# Side chains at the interface of a nanobody and a DUF5710 protein

The surface covered by this nanobody, on a DUF5710 domain-containing protein from Lachnospiraceae, spanned helices, strands and loops. It combined exposed aromatic rings with many acidic side chains.

Target sequence: MALILKVPYEEKDEAKVLGAKWNPQLKKWYVEKRKDYHKFTKWILGDKEQVYILCDYFYVVEGLHTCFKCRNLTQVIGYGVKKYFDVCNPELYGDEKAWSFEDDEIHIASHIYPLPEKVLNYLKDKYGYYESYSKTIQSSYLANHCSNCKVIQGDFYLFGEVDSPFFIDSEERARKLKLYRVPLKNDIIVEADIGRGSEDWLIEVFAQSIDLSIDGRVE

Starting nanobody: EVQLLESGGGEVQPGGSLRLSCAASGFTSGKRLMSWYRQAPGKQREWVSTIERGGLTYYAESVKGRFTISRDNAKNTLYLQMSSLRAEDTAVYYCAKRRGFFVDSENRIGSWGQGTLVTVKP

Co-folded model of the target and the binder:
């Protein structure tokens, strides 16, 4: 239930005055109480966009997708979030909801960064979900690949369009999802692309819930 | 503040080419779904092309093989290279930042540019 911060050494006195505590084993500053997190916006948001604090757990979401190239069914990976703070840059959007605490519906995210290492390793081992080099962006990124032909399955067709596996607008689509709950040892700061749909309530009600068999804690 | 500024429109003969640009500011366009839309006179705005974070591209059937979406992340600029232009490509072209990958049509587009006019002479 604590939040680990990355505080530069020269800023440690500022963090301490605001109420951050030092963990000597981790050699990191932390905040014990969720009600105090907003005091540390400087180190939580910084100059980033689409920042969230995930609380208690999140989901790995498994869907089924017909590969656009070979037409075989393939498993694809997304994420689900329910319990979180929405951290925004107020100057960028002027949004007073930057510190809204959500705990109502499961919402789908197309990526979460950073992903806890144990979860990432599990996904790379079990699914066609791993880094691929893109010549277009001249870097590697995490992507879904068809289990049969290995062609990248683009996020646009997985998350962004009607009839995609992660666009949930009916009970029938929701029933095709598997939710793997990933418990968290501490709250975590992530960048994520969370989508919100008017039918997202269907996900928790109708998707198949499965406990993930990784070590019960992730950092 | 998010801003999208399109340019590169103009008049062209059938079979000709144009390159549209969209300069983005206030956000990192390389981390987002970015799209081109167009609106012909008297018609609804229609989707043309999308580029996603990993660089994959998608096209409406009517423009496949003729149009190429790209972006330059260092310049935070989106492009649409149009070739083999036809009279039916005449429209105001809009750059759009998607609000995410989702859901209802009213919330899918987070920001629009002002548009740039492309006219293909009959």
């Amino acid at each position: 239930m604590a939040l680990i911060l990355k505080v530069p050494y020269e800023e440690k006195d500022e963090a301490k005055v605001l109420g951050a505590k030092w963990n000597p084993q981790l050699k990191k500053w932390y905040v014990e109480k969720r009600k105090d997190y907003h005091k540390f916006t400087k180190w939580i948001l910084g100059d980033k966009e689409q920042v969230y604090i995930l609380c208690d757990y999140f989901y790995v979401v498994e869907g089924l997708h017909t590969c656009f190239k070979c037409r075989n069914l393939t498993q694809v990976i997304g994420y689900g979030v329910k319990k979180y703070f929405d951290v925004c840059n107020p100057e960028l959007y002027g949004d007073e909801k930057a510190w809204s605490f959500e705990d109502d519906e499961i919402h789908i995210a197309s990526h979460i960064y950073p992903l806890p290492e144990k979860v990432l390793n599990y996904l790379k081992d079990k699914y066609g979900y791993y880094e691929s080099y893109s010549k277009t962006i001249q870097s590697s990124y995490l992507a879904n690949h068809c289990s049969n032909c290995k062609v990248i399955q683009g996020d646009f067709y997985l998350f962004g369009e009607v009839d995609s596996p992660f666009f949930i607008d009916s009970e029938e689509r929701a029933r095709k999802l598997k939710l793997y709950r990933v418990p968290l040892k501490n709250d975590i700061i992530v960048e994520a692309d969370i989508g919100r749909g008017s039918e997202d309530w269907l996900i928790e009600v109708f998707a198949q819930s499965i406990d993930l068999s990784i070590d019960g804690r992730v950092e | 503040e998010v801003q999208l500024l399109e340019s590169g429109g103009g008049e062209v003969q059938p079979g000709g080419s144009l390159r549209l640009s969209c300069a983005a500011s206030g956000f990192t366009s390389g981390k987002r779904l970015m799209s081109w839309y167009r609106q012909a006179p008297g018609k609804q705005r229609e989707w043309v092309s999308t580029i996603e974070r990993g660089g994959l591209t998608y096209y409406a059937e009517s423009v496949k093989g003729r149009f190429t979406i790209s972006r330059d992340n260092a310049k935070n600029t989106l492009y649409l290279q149009m070739s083999s232009l036809r009279a039916e490509d005449t429209a105001v072209y809009y750059c759009a930042k998607r609000r995410g990958f989702f859901v209802d049509s009213e919330n899918r587009i987070g920001s629009w540019g002002q548009g740039t006019l492309v006219t293909v002479k009959p």

Numbering is sequential along each chain and follows no antibody scheme. Residues belong to the nanobody unless assigned to the target. All structures and outcomes were computed rather than measured, so the effects on binding may be mistaken.

At the start, the first binding loop, CDR1, formed salt bridges with target E49 and E191. CDR2 and framework residue W47 gathered around target F156 on a helix, while CDR3 lay against target F159, F167 and G195.

## Step 1: F102W

F102 in CDR3, which rested on target G195, was enlarged to tryptophan. The variant scored level with the start, which remained the working design. W102 lay against target R196 instead, apparently trading one contact for another of similar value.

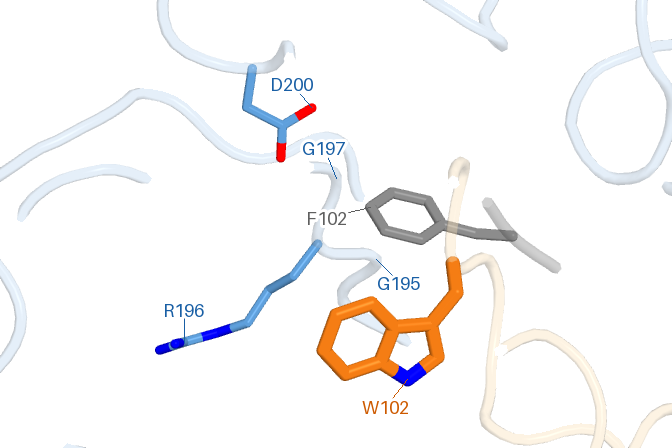
F102W, with the old side chain in gray, the new one in orange and target G195, R196, G197 and D200 in blue. Here and below, any dashes link polar atoms that lie close in one sampled model; the discussion ignores those that don't recur across predictions.

## Step 2: Y58D

Aspartate replaced Y58, a CDR2 residue packed against target F156 and Y157. This mutation came out far behind in the prediction and was dropped. No reliable pose emerged, but a short, charged side chain is probably a poor substitute for a ring beside an aromatic patch.

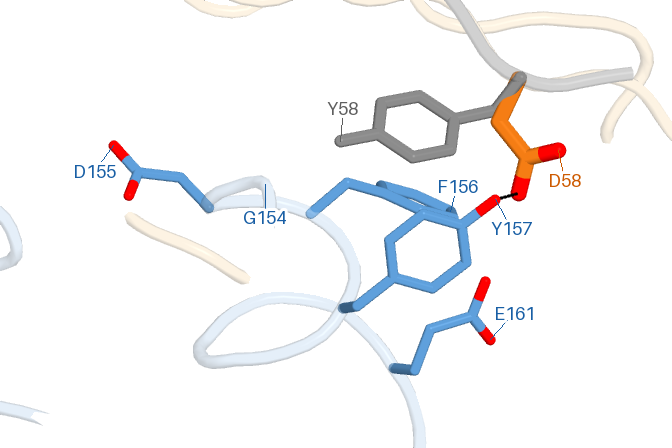
Y58D beside target D155, F156, Y157 and E161.

## Step 3: F27K

F27 in CDR1, which only grazed target E49, became lysine. The prediction was essentially unchanged, and phenylalanine stayed. K27 formed a salt bridge with target D47, and R53 gained a hydrogen bond to the backbone of target L142, but T28 lost its backbone bond to target E49. The gains and the loss may have cancelled.

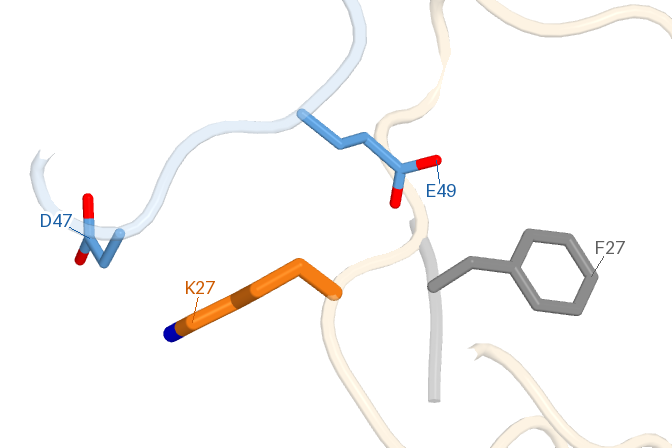
F27K with target D47 and E49.

## Step 4: G55E

Glutamate was placed at G55 in CDR2, where glycine had made glancing contact with target T136 and I137. The variant scored below the working design and was set aside. Its placement was too uncertain to interpret, although the loop may need the small size or backbone freedom of glycine.

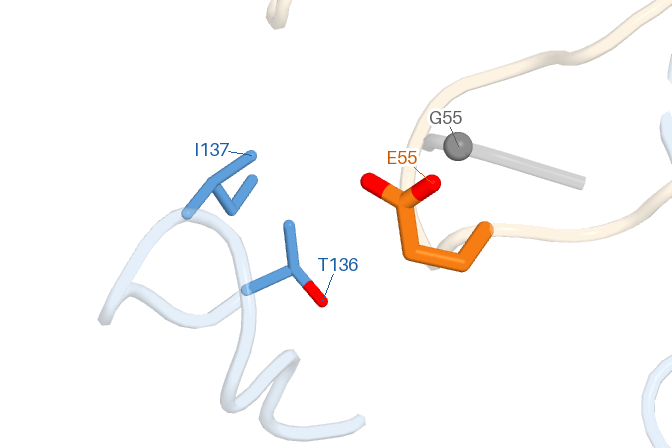
G55E near target T136 and I137.

## Step 5: F102R

F102, still lying on target G195, was changed to arginine. The result was a far better predicted binder and became the working design.

In a shifted pose, R102 packed against target F167 and G197, hydrogen-bonded to the backbone of target I168 and formed a salt bridge with target E199. Its own backbone bonded to that of target R196. Elsewhere, R32 gained salt bridges to target E191 and D193, while some packing was lost, including that of T50 on target F156. Removing a rigid ring may have let the whole interface settle differently, so the gain need not have come from the new charge.

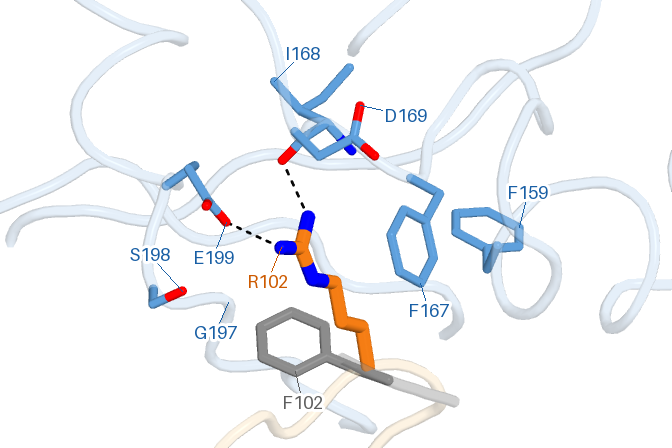
F102R among target F167, I168, G197 and E199.

## Step 6: G100E

G100 in CDR3 lightly brushed target D193, I194 and G195 before its mutation to glutamate. The variant fell behind in the prediction, so glycine was retained. E100 pressed against target D193, the pose moved, and R32 lost its salt bridges to target E191 and D193. Repulsion between the neighboring acids was a likely cause.

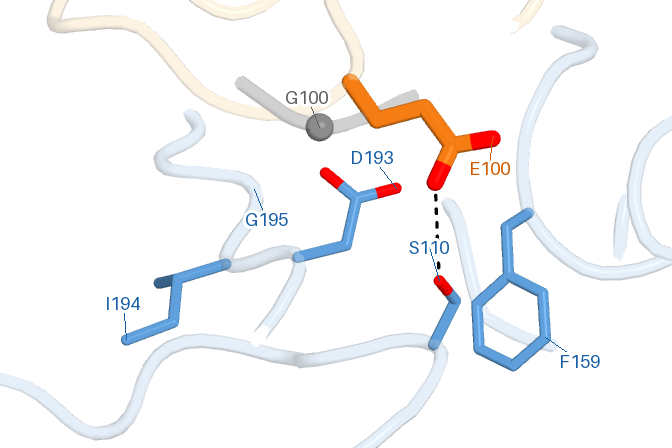
G100E with target D193, I194 and G195.

## Step 7: R99T

Threonine was substituted for R99 in CDR3. The arginine had packed against target Q50 and P90, hydrogen-bonded to target Y52 and paired with target D86, with backbone hydrogen bonds linking it to target Q50 and I194. This variant scored far below the working design and was discarded.

T99 kept only a faint contact with target I194, and the nanobody shifted, breaking the R32 salt bridges to target E191 and D193. Threonine presumably lacked both the reach and the hydrogen-bonding tip of arginine.

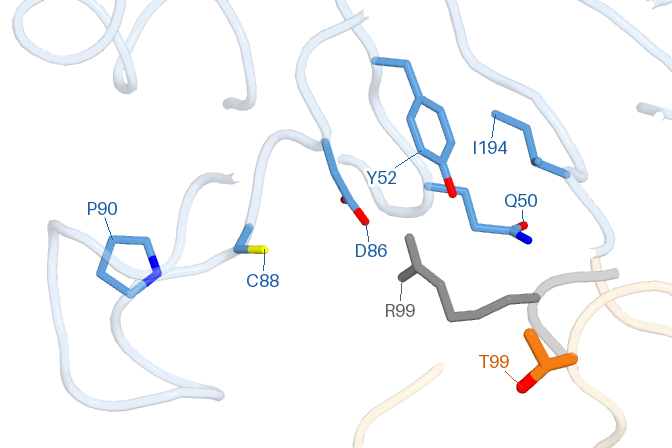
R99T among target Q50, Y52, D86, P90 and I194.

## Step 8: R102T

R102, which reached target F167, I168, G197 and E199, was shortened to threonine. A poorer predicted binder resulted, and arginine stayed. T102 packed against target I108 and F159 and made a backbone hydrogen bond with target G197. The pose shifted, and R32 again parted from target E191 and D193. Threonine branches close to the backbone, which may have pushed the loop into a less favorable position.

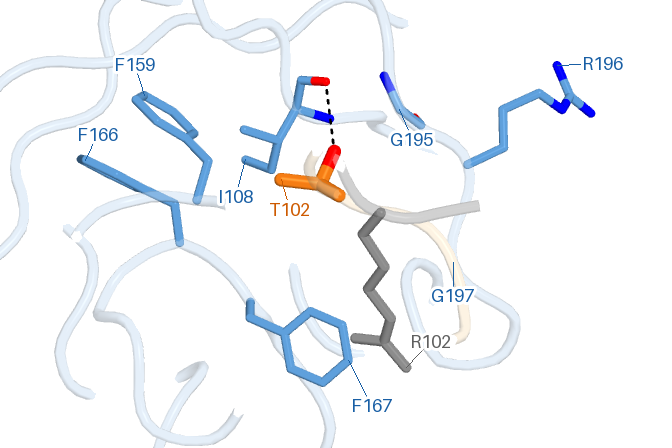
R102T with target I108, F159, F167 and G197.

## Step 9: R53M

Methionine took the place of R53 in CDR2, which had both packed against and hydrogen-bonded to target H111. The prediction put this mutation far behind, and it was not kept. M53 preserved the packing without the hydrogen bond, and R108 lost contact with target R196. The polar, positive tip of arginine may suit this largely acidic surface, though the contacts did not fully explain so large a drop.

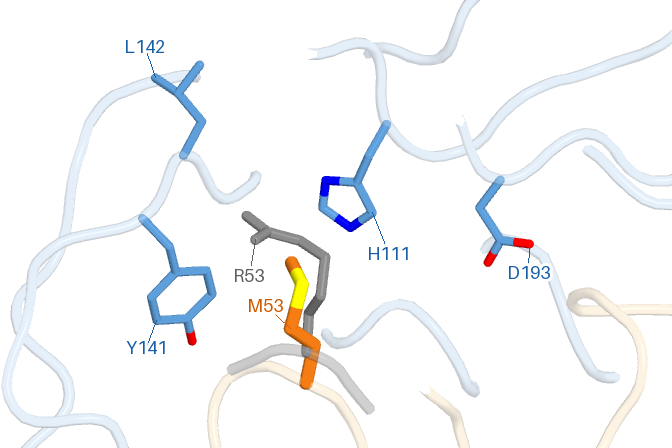
R53M beside target H111, Y141, L142 and D193.

## Step 10: R102G

Mutation to glycine removed the R102 side chain that had lain on target F167 and paired with target E199. The two designs scored about the same, and the working design kept arginine.

G102 scarcely reached target F167, but neighboring V103 now packed there. The salt bridge to target E199 therefore seemed dispensable. Taken together, the variants at 102 suggested that flexibility, whether of side chain or backbone, served better than a ring or a branch.

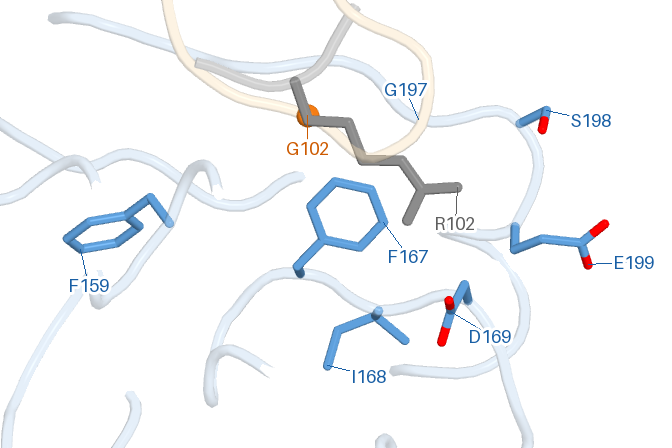
R102G with target F167, I168, G197 and E199.

## Step 11: Y58D

Y58, still against target F156 and Y157, was again changed to aspartate, this time in the design carrying R102. It came out behind and was not adopted. D58 touched target F156 but no longer target Y157, and W47 lost its packing on target F156, although T50 and E52 gained some. Both steps at this position pointed to a preference for an aromatic partner on this helix.

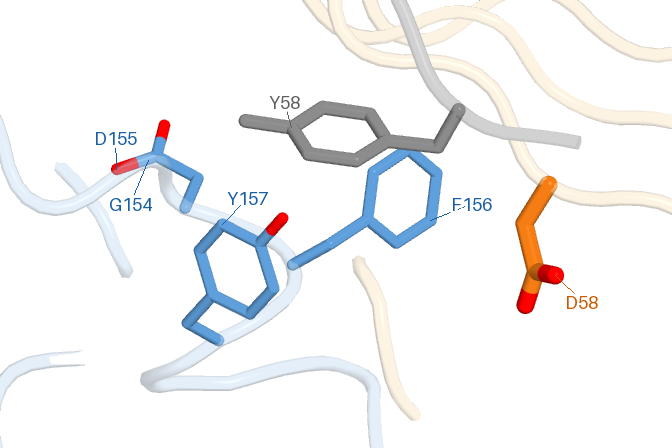
Y58D beside target G154, D155, F156 and Y157.

## Step 12: L33I

L33 in CDR1, which had no consistent contact with the target, was exchanged for its isomer isoleucine. The variant scored above the working design and replaced it. I33 packed against target D193, and adjacent R32 regained its packing on target Q50. Since size and charge were unchanged, moving the branch nearer the backbone probably improved the local fit.

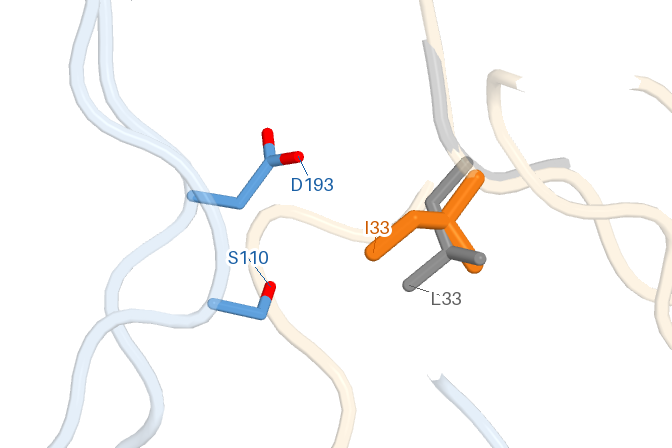
L33I with target S110 and D193.

## Step 13: R99K

Lysine was tried in place of R99, whose partners included target Q50, Y52, D86, P90 and I194. This was a far poorer predicted binder, and the mutation was dropped. K99 merely grazed target D193, while R32 lost its salt bridge to target E191 and I33 left target D193. Positive charge alone was evidently insufficient. As with threonine, the missing feature was probably arginine's flat guanidinium group, which can donate hydrogen bonds in several directions.

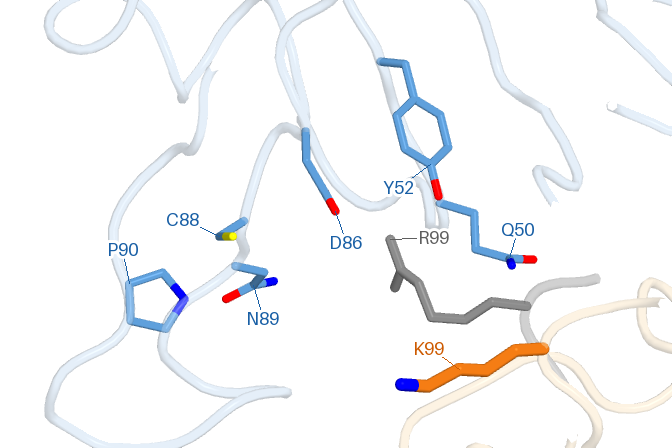
R99K among target Q50, Y52, D86 and P90.

## Step 14: G54F

G54 in CDR2, whose backbone hydrogen-bonded to target S134, became phenylalanine. The variant landed far behind in the prediction and was rejected. Without a dependable pose the cause remained uncertain, but a large ring may not have fitted where the backbone ran so close to the target.

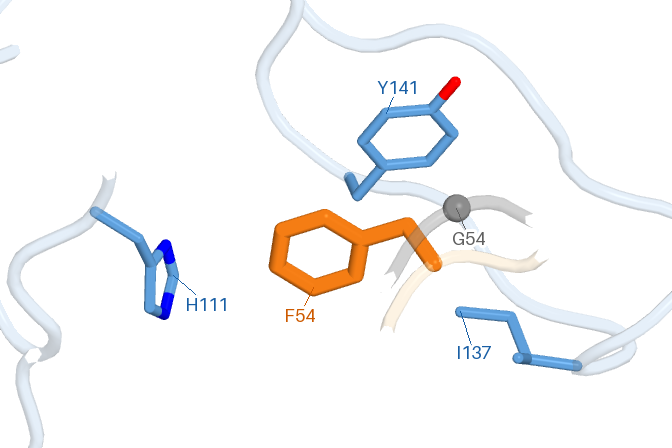
G54F near target H111, I137 and Y141.

## Step 15: G54M

The same glycine, bonded through its backbone to target S134, was next changed to methionine. It scored far below the working design, so G54 remained. M54 kept that bond and added packing on target I137 and Y141. However, the pose shifted, and R32, I33 and R99 lost contacts with target E191, D193 and Q50, respectively. Both substitutions at 54 suggested that bulk here disturbed the seating of the whole nanobody.

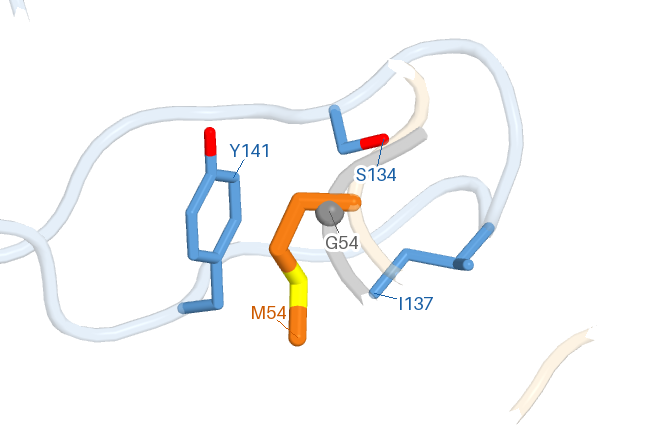
G54M with target S134, I137 and Y141.

## Step 16: R108D

R108 in CDR3 sat close to another positive residue, target R196, and mutation to aspartate reversed its charge. The variant came out ahead in the prediction and became the working design.

D108 and N107 both hydrogen-bonded to the backbone of target R196, and D104 packed against target F167. Relief of charge repulsion was a plausible reason, although no salt bridge appeared. Some contacts lapsed, including the hydrogen bond from R53 to target H111, suggesting that this bond alone had not accounted for the value of R53.

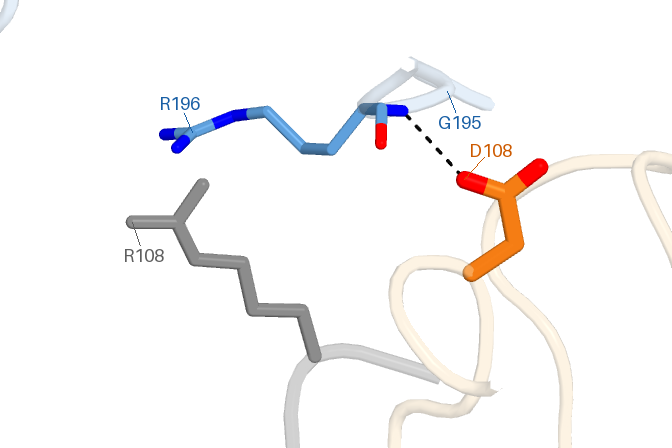
R108D beside target G195 and R196, with the previous nanobody laid onto the new pose.

## What the target wants from a binder

The best design of the series carried L33I, F102R and R108D, and was a far better predicted binder than the start, with a confidently modelled interface.

Final nanobody: EVQLLESGGGEVQPGGSLRLSCAASGFTSGKRIMSWYRQAPGKQREWVSTIERGGLTYYAESVKGRFTISRDNAKNTLYLQMSSLRAEDTAVYYCAKRRGFRVDSENDIGSWGQGTLVTVKP

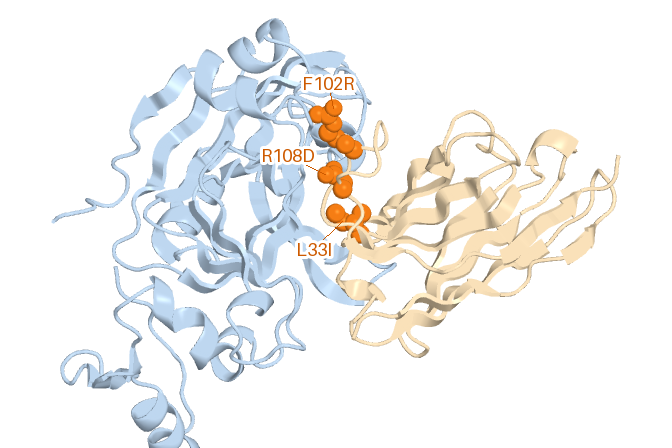
The final complex, with the target in pale blue, the nanobody in pale orange and the side chains changed by L33I, F102R and R108D as orange spheres.

The predictions favor an interface shared among all three loops. In CDR1, they favor isoleucine at 33 against target D193, next to R32 and its salt bridges with target E191 and D193. In CDR2, they favor arginine at 53 against target H111, glycine at 54 and 55, and tyrosine at 58 on target F156 and Y157.

In CDR3, they favor arginine at 99, even though only its backbone bond to target I194 persisted in the final model, and glycine at 100. F101 covered target F156 and F159 but was never varied. Arginine or glycine is preferred at 102, and aspartate over arginine at 108, near target R196.

The predictions argue against bulk at 54, acids at 55, 58 or 100, methionine at 53, an aromatic ring or threonine at 102, and even the conservative lysine at 99. On this surface, a new local contact was worth little when it came at the expense of the rest of the modelled interface.